The target is an exonuclease domain-containing protein.

Target sequence: MNTIWCDTETTGLEPENSGAFEIALLFARNGKVECERVFHLNPLNETILYHEEAYQTHKVTEEEICSYPPAEVIVPNIAEFLHQAIHVFGDGEKLKFAGYRCNFDYRHLKALFARYNLNLDDYFSCQFDAMDMVKKAVKQNTVPFLANLKLGTVCKSLNIKLENAHTALADIKATRQLCVELYKKGVTL

Starting minibinder sequence: MQLVEYRIFYSEEEGRDVLEVSIYPDENYRPDEAQILRVLGDYTREQLADKVDLLFGPTDAEIRRIN

Structure prediction before any mutation:
Amino acid sequence: MNTIWCDTETTGLEPENSGAFEIALLFARNGKVECERVFHLNPLNETILYHEEAYQTHKVTEEEICSYPPAEVIVPNIAEFLHQAIHVFGDGEKLKFAGYRCNFDYRHLKALFARYNLNLDDYFSCQFDAMDMVKKAVKQNTVPFLANLKLGTVCKSLNIKLENAHTALADIKATRQLCVELYKKGVTL
Amino acid sequence: MQLVEYRIFYSEEEGRDVLEVSIYPDENYRPDEAQILRVLGDYTREQLADKVDLLFGPTDAEIRRIN
Repeated sequence: MNTIWCDTETTGLEPENSGAFEIALLFARNGKVECERVFHLNPLNETILYHEEAYQTHKVTEEEICSYPPAEVIVPNIAEFLHQAIHVFGDGEKLKFAGYRCNFDYRHLKALFARYNLNLDDYFSCQFDAMDMVKKAVKQNTVPFLANLKLGTVCKSLNIKLENAHTALADIKATRQLCVELYKKGVTL
Repeated sequence: MQLVEYRIFYSEEEGRDVLEVSIYPDENYRPDEAQILRVLGDYTREQLADKVDLLFGPTDAEIRRIN
């Protein structure tokens, strides 16, 4: 099944009052990345707000986010890219949505799509959470004991370089690579 | 109107020719607001150029090769 690896940076934790402003998508087919796409957008409005605690994670100011193209323009372009992933790069079948704690990103993107009368479920049939693969690796003693399950901790344990942490593109590339390394070690879901 | 600029070049990181596309959602947007697409598959330069037409040819985008 063809896969979109996705990571987002958001203005908060809950999709009903915050939004994604940076979205990275890797399209993978036959175990290889076929293309990658990065979007920047301003999701903010009267109810979708910038929550200050988000700054501690990504260090992107509300002012910078407000300088991005409006979500009204970008969300249709995201949908067009997913269509191209299915029909131009893919085989016409719905995609797998993959990432680290991927349901967080899925909930944010689904809420974002819904605000512009689009349904993210039109493009995806299932999810793959890389954190579940890590949990299995720990249970099988395939990796050493981890102090926590944060992406940076796991990457360090597997000697995966994570430059520019908390950019969506860097994080999703590292996430995919950790799954590749765990697969090589015999971990499967 | 969408503006699409692209280049095709050998990437040392990927070990192959790649397509890099800068996509401006509206002609009124500044260049630093570009949205980036990279095609990283094992394609010839002719095949990569064909991808541009396949992806953006049906649209009203202005398409420009910059190399």

All structures and binding outcomes here are computed predictions, not measurements.

The first trial puts alanine in place of Leu37, a binder strand residue resting against the target's Arg37 and Phe81. In the model, does this tighten or loosen the complex relative to the template, the best design so far? It loosens it greatly, and the edit is dropped. Alanine still reaches Arg37 but not Phe81, suggesting that it is too small here.

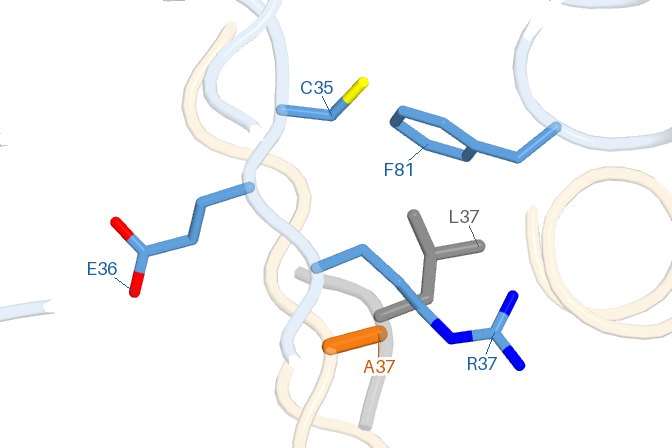
Alanine in place of Leu37 near the target's Arg37 and Phe81, with the old side chain gray, the new one orange and target residues blue. The close-ups each come from a single predicted structure, whose polar contacts are dashed; the text follows the consensus of the predictions, so the two can differ.

The binder's loop residue Leu40 makes a backbone hydrogen bond with the target's Glu34 and leans on Glu36. Is histidine in its place predicted to enhance affinity, reduce it or leave it alone? It reduces it sharply. The model finds no dependable placement for the binder, so contacts cannot explain why.

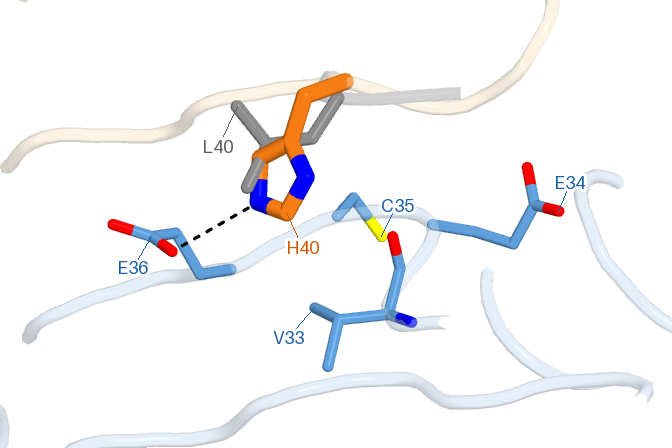
Histidine in place of Leu40, beside target residues Val33 to Glu36.

On the binder's strand, Gln35 touches the target's Phe39 and Ile74 and hydrogen-bonds to the backbone of His40. With glutamate in its place, is affinity predicted to rise or fall? It falls. Glutamate keeps Phe39 and forms a salt bridge with the target's Arg37, but this apparently fails to make up for the contacts it gives up.

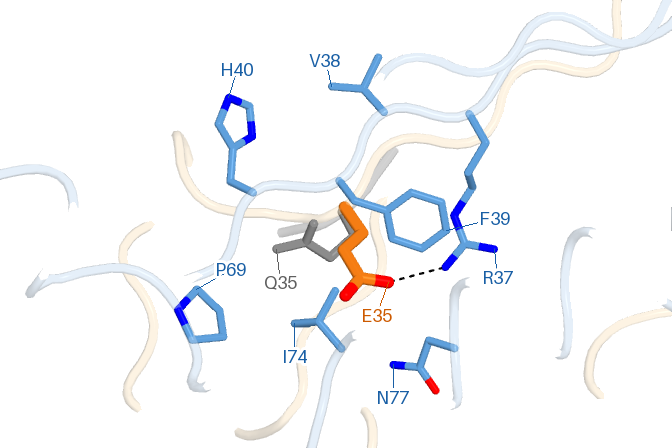
Glutamate in place of Gln35, with the target's Arg37, Phe39, His40 and Ile74.

Next come valine in place of Pro25, phenylalanine in place of Tyr29 and asparagine in place of Leu55. The first two sit in a binder loop and touch the target's Ile74 and Pro69 respectively, while helical Leu55 meets its Gln84, Val88 and Phe89. How does the modelled bound state respond? It is strongly destabilised, with no reliable docking. Polar asparagine may suit that greasy patch poorly, but no edit is isolated.

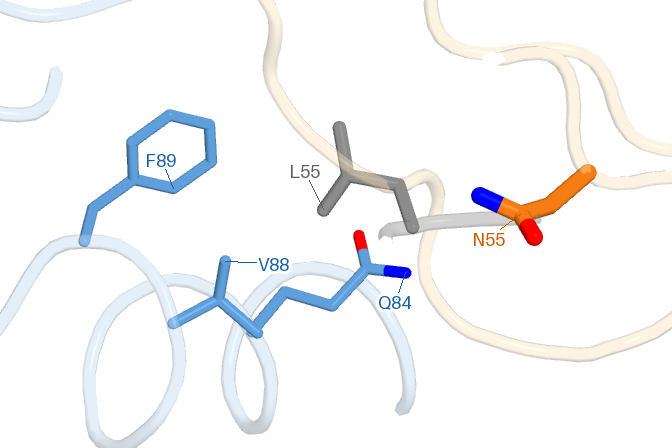
Asparagine in place of Leu55, overlaid on the template's pose near the target's Gln84, Val88 and Phe89.

The binder's Arg38 holds the target's Glu36 through backbone pairing, packing and a salt bridge. Is isoleucine in its place expected to enhance or reduce affinity? It is expected to reduce it. Pairing and packing survive, which points to the lost salt bridge as the cost.

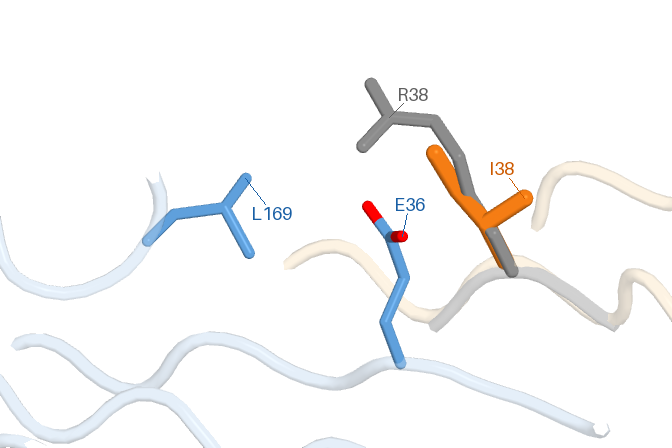
Isoleucine in place of Arg38, with the target's Glu36 and Leu169.

Another trial combines tryptophan in place of Ile36, arginine in place of Leu40 and tyrosine in place of Leu55. Ile36 pairs its backbone with the target's Val38, and the leucines meet the target's Glu34 and Glu36, and Gln84, Val88 and Phe89, respectively. Does the computed complex tighten or loosen? It loosens badly, and the binder's position becomes uncertain. All three side chains are larger, so crowding is possible, but the blame cannot be divided.

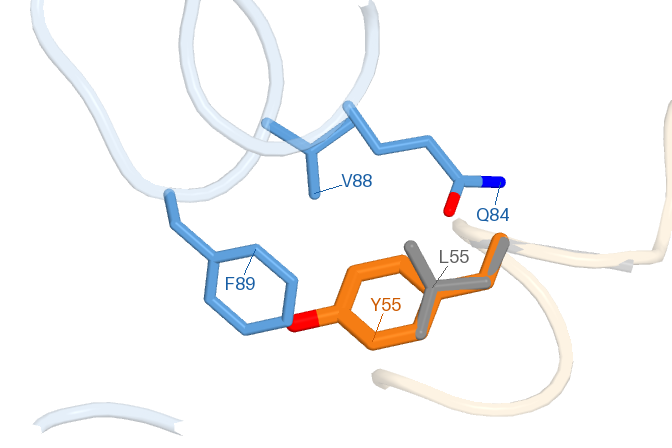
Tyrosine in place of Leu55, overlaid on the template's pose beside the target's Gln84, Val88 and Phe89.

Now take asparagine in place of Tyr29, glutamate in place of Arg38 and isoleucine in place of Val39, whose target partners are Pro69, Glu36 and Phe89 respectively. How would you categorise the predicted effect? It is strongly affinity-reducing, with no trustworthy binding arrangement. Repulsion between the new glutamate and the target's Glu36 is plausible, though the other edits may contribute.

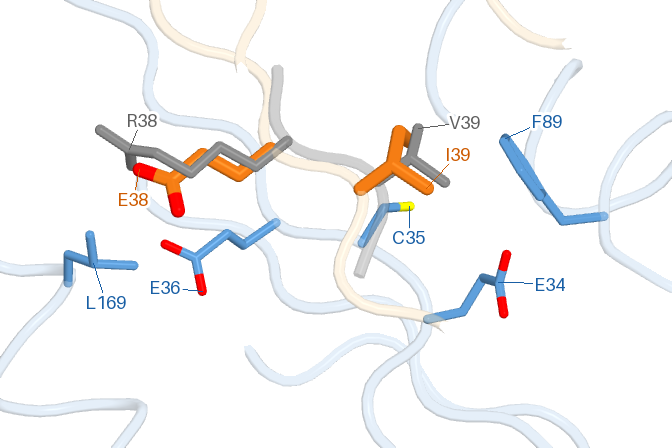
Glutamate in place of Arg38 and isoleucine in place of Val39, near the target's Glu36 and Phe89.

The binder's loop residue Arg30 grazes the target's Ser67, while Gln35 and Leu37 lie along the target's strand, near Phe39 and Arg37. With methionine in place of Arg30, asparagine in place of Gln35 and tryptophan in place of Leu37, is predicted affinity gained or lost? Much is lost, and the model cannot place the binder with confidence. Tryptophan may be too bulky, but it is not tested alone.

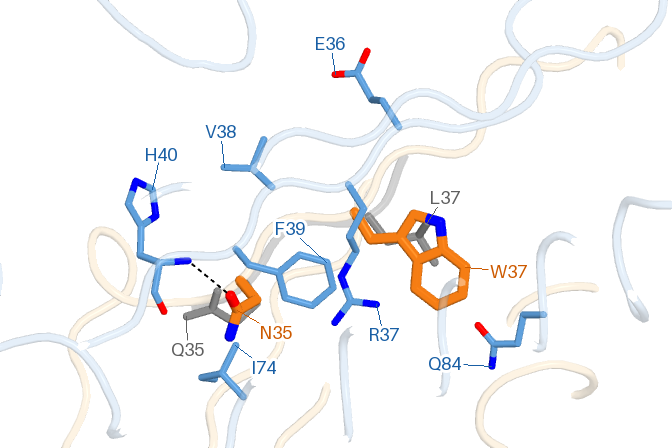
Asparagine in place of Gln35 and tryptophan in place of Leu37, with the target's Arg37, Phe39, His40 and Gln84.

What does methionine in place of Pro25, the binder loop residue against the target's Ile74, do to the modelled bound state? It destabilises it severely, leaving no clear docking. Proline restricts the backbone, so it may hold this loop in a useful shape.

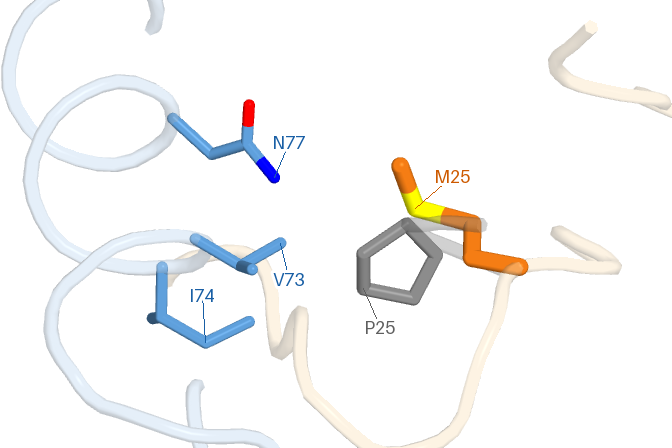
Methionine in place of Pro25, overlaid on the template's pose near the target's Val73, Ile74 and Asn77.

Ala34, in the loop just before the binder's strand, has no lasting contact with the target. Is glycine in its place expected to enhance or reduce affinity? It is expected to enhance it, and this variant becomes the template. Gly34 makes a backbone hydrogen bond to the target's His40, probably because glycine allows backbone angles that alanine disfavours.

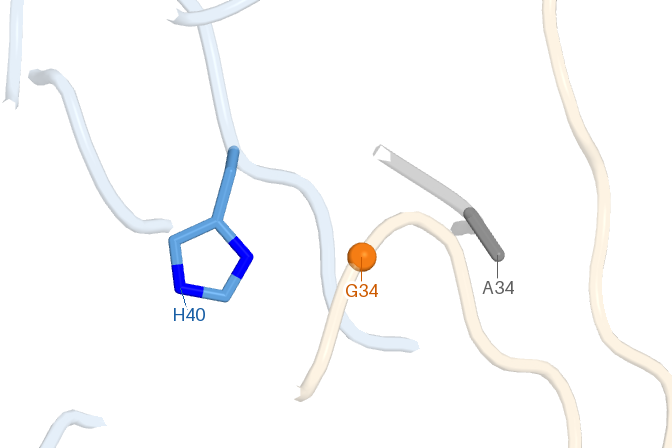
Glycine in place of Ala34, beside the target's His40.

The binder's Ile36 meets the target's Val38 through its backbone. In the model, does arginine in its place tighten or loosen the complex? It loosens it, so the edit is dropped. The backbone bond remains, and the contacts offer no explanation.

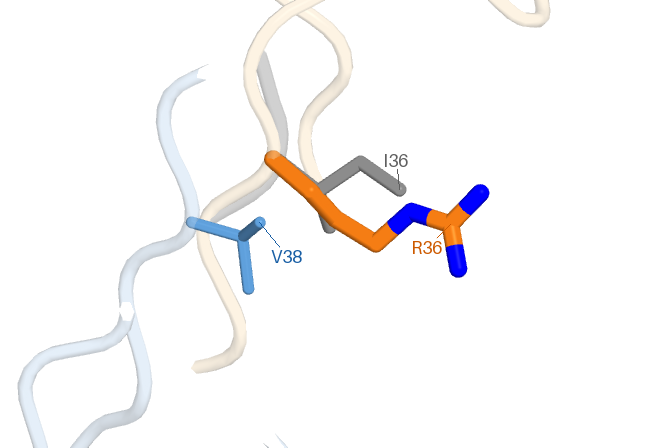
Arginine in place of Ile36, opposite the target's Val38.

Tyr43, in a binder loop, lies against the target's Glu34 and hydrogen-bonds to it. Does arginine in its place count as enhancing, reducing or neutral for predicted affinity? It counts as reducing. Despite its complementary charge, arginine finds no steady partner. The binder's Gly41 also loses its backbone bond to Glu34, and the binder's Glu14 comes near the target's like-charged Glu36. Tyrosine seems to anchor this end of the interface.

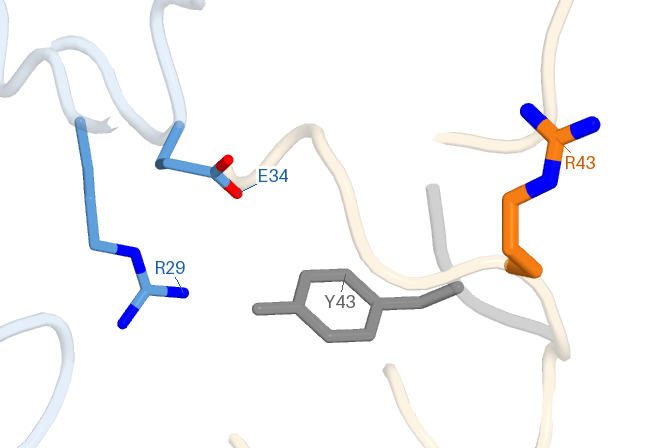
Arginine in place of Tyr43, with the target's Arg29 and Glu34.

Consider leucine in place of Gln2, tyrosine in place of Ile36 and tyrosine in place of Asp42. Gln2 brushes the target's Asn77, Ile36 pairs with its Val38, and Asp42 has no regular partner. Does the variant gain or lose predicted affinity? It loses heavily. Tyr36 adds packing against the target's Val38 and Leu169 and a backbone hydrogen bond to its Arg37, while the other two positions gain nothing. These added contacts do not account for the result.

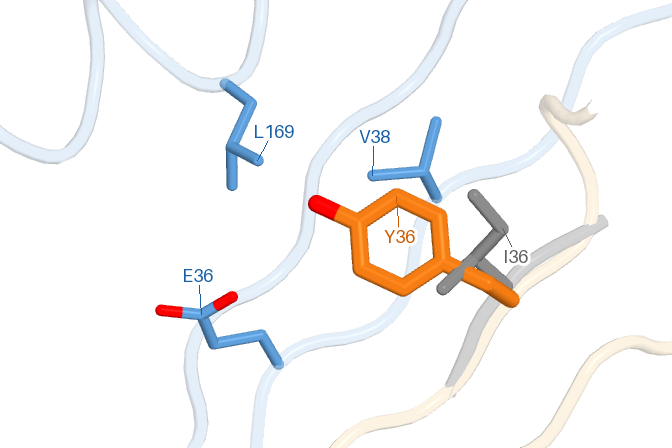
Tyrosine in place of Ile36, with the target's Glu36, Val38 and Leu169.

How does phenylalanine in place of Leu40, which sits by the target's Glu34 and Glu36, affect the modelled bound state? It destabilises it. The ring spreads across target residues Val33 to Glu36 and the backbone bond holds, but the binder's Tyr43 no longer packs against Glu34. A ring here may disturb its neighbours more than it helps.

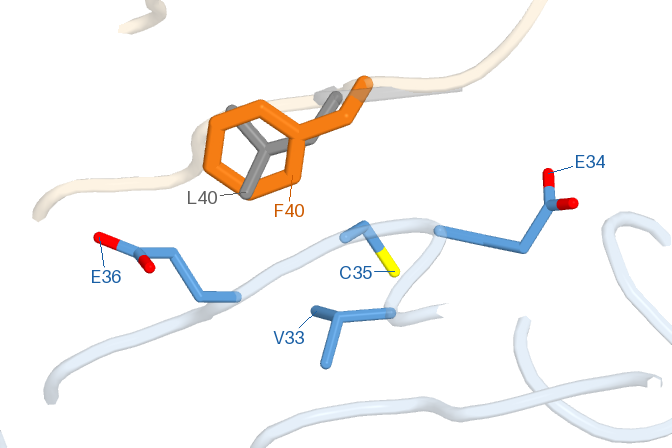
Phenylalanine in place of Leu40, along target residues Val33 to Glu36.

The next trial has asparagine in place of Asp26, alanine in place of Glu33 and serine in place of Gln35. In the template, Asp26 has no steady partner, Glu33 makes a backbone hydrogen bond to the target's His40, and Gln35 contacts its Phe39 and His40. Is the set expected to enhance or reduce affinity? It is expected to enhance it, and all three edits enter the template. Ser35 hydrogen-bonds to the target's Arg37 and keeps Phe39, Ala33 skims the target's Pro69, and Asn26 stays unengaged. The serine bond or the removal of two negative charges may help, but the credit cannot be assigned.

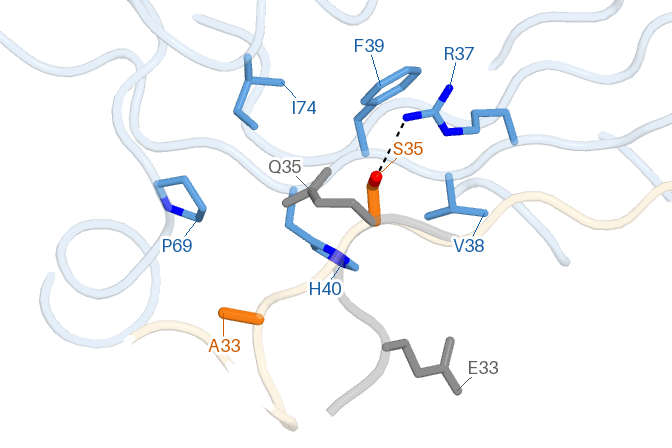
Serine in place of Gln35 and alanine in place of Glu33, with the target's Arg37, Phe39, His40 and Pro69.

Now the binder receives glutamate in place of Arg38, tyrosine in place of Leu40 and arginine in place of Lys51. The first two contact the target's Glu36, and helical Lys51 rests on its Phe89. Does the modelled complex tighten or loosen? It loosens greatly. Glu38 faces a like charge at Glu36, Tyr40 covers target residues Val33 to Glu36 and hydrogen-bonds to the last, and Arg51 only brushes the target's Val88 and Phe89. Repulsion fits the earlier edits at Arg38, although it is not isolated here.

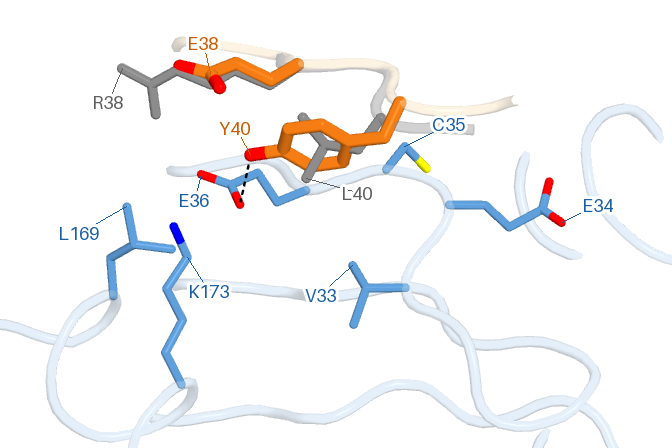
Tyrosine in place of Leu40 and glutamate in place of Arg38, near target residues Val33 to Glu36.

Arginine in place of Ile36, the backbone partner of the target's Val38, is tried on the current template. Is its predicted effect enhancing, reducing or neutral? It is about neutral, and the edit is not kept. The pairing persists, joined by a backbone hydrogen bond to the target's Arg37. Since the same edit did harm earlier, its effect appears to depend on its surroundings.

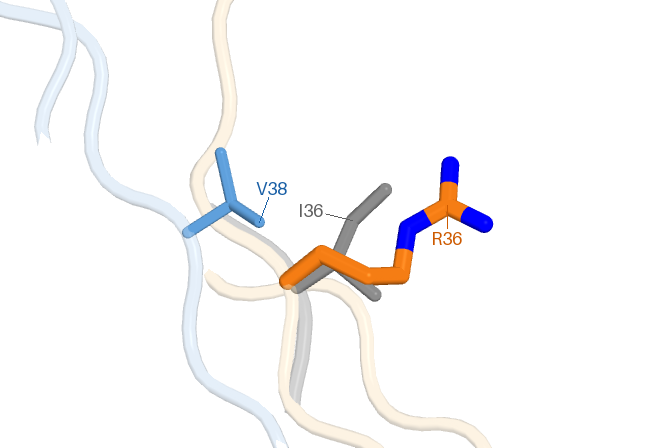
Arginine in place of Ile36 on the current template, opposite the target's Val38.

The best design overall carries Asn26, Ala33, Gly34 and Ser35. It is predicted to bind far better than the start, with a confidently modelled interface.

Final sequence: MQLVEYRIFYSEEEGRDVLEVSIYPNENYRPDAGSILRVLGDYTREQLADKVDLLFGPTDAEIRRIN

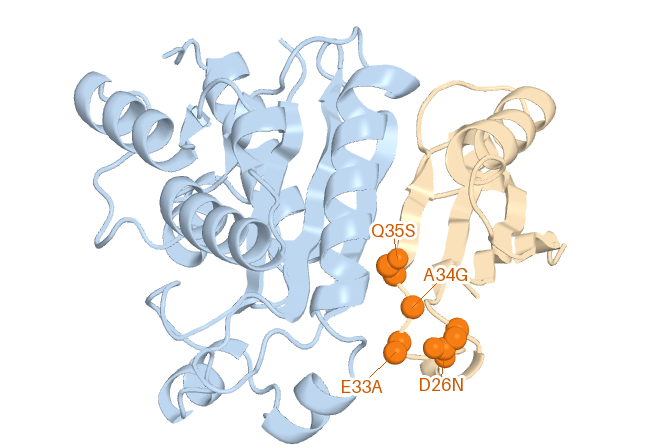
The final complex, with the target pale blue, the binder pale orange and side chains that differ from the start as orange spheres.

The predictions favour a binder that pairs with the target's strand, with backbone bonds from binder positions 36, 38, 40 and 41 to target Val38, Glu36 and Glu34. Along that stretch they favour arginine at 38 for the salt bridge to the target's Glu36, tyrosine at 43 against its Glu34, and leucine at 37 and 40. Just before it, they favour glycine at 34 and, as part of a group of edits, a small polar serine at 35.

On either side, the preferred design packs the binder's Val39, Lys51, Leu54 and Leu55 against the target's Val88 and Phe89 patch, and its Pro25 and Tyr29 around the target's Pro69 and Val73. The predictions argue against negative charge at binder positions 35 and 38, rings at 40, shrinking Leu37 and replacing Pro25 or Tyr43. Larger side chains that merely add contacts bring no predicted gain in these trials.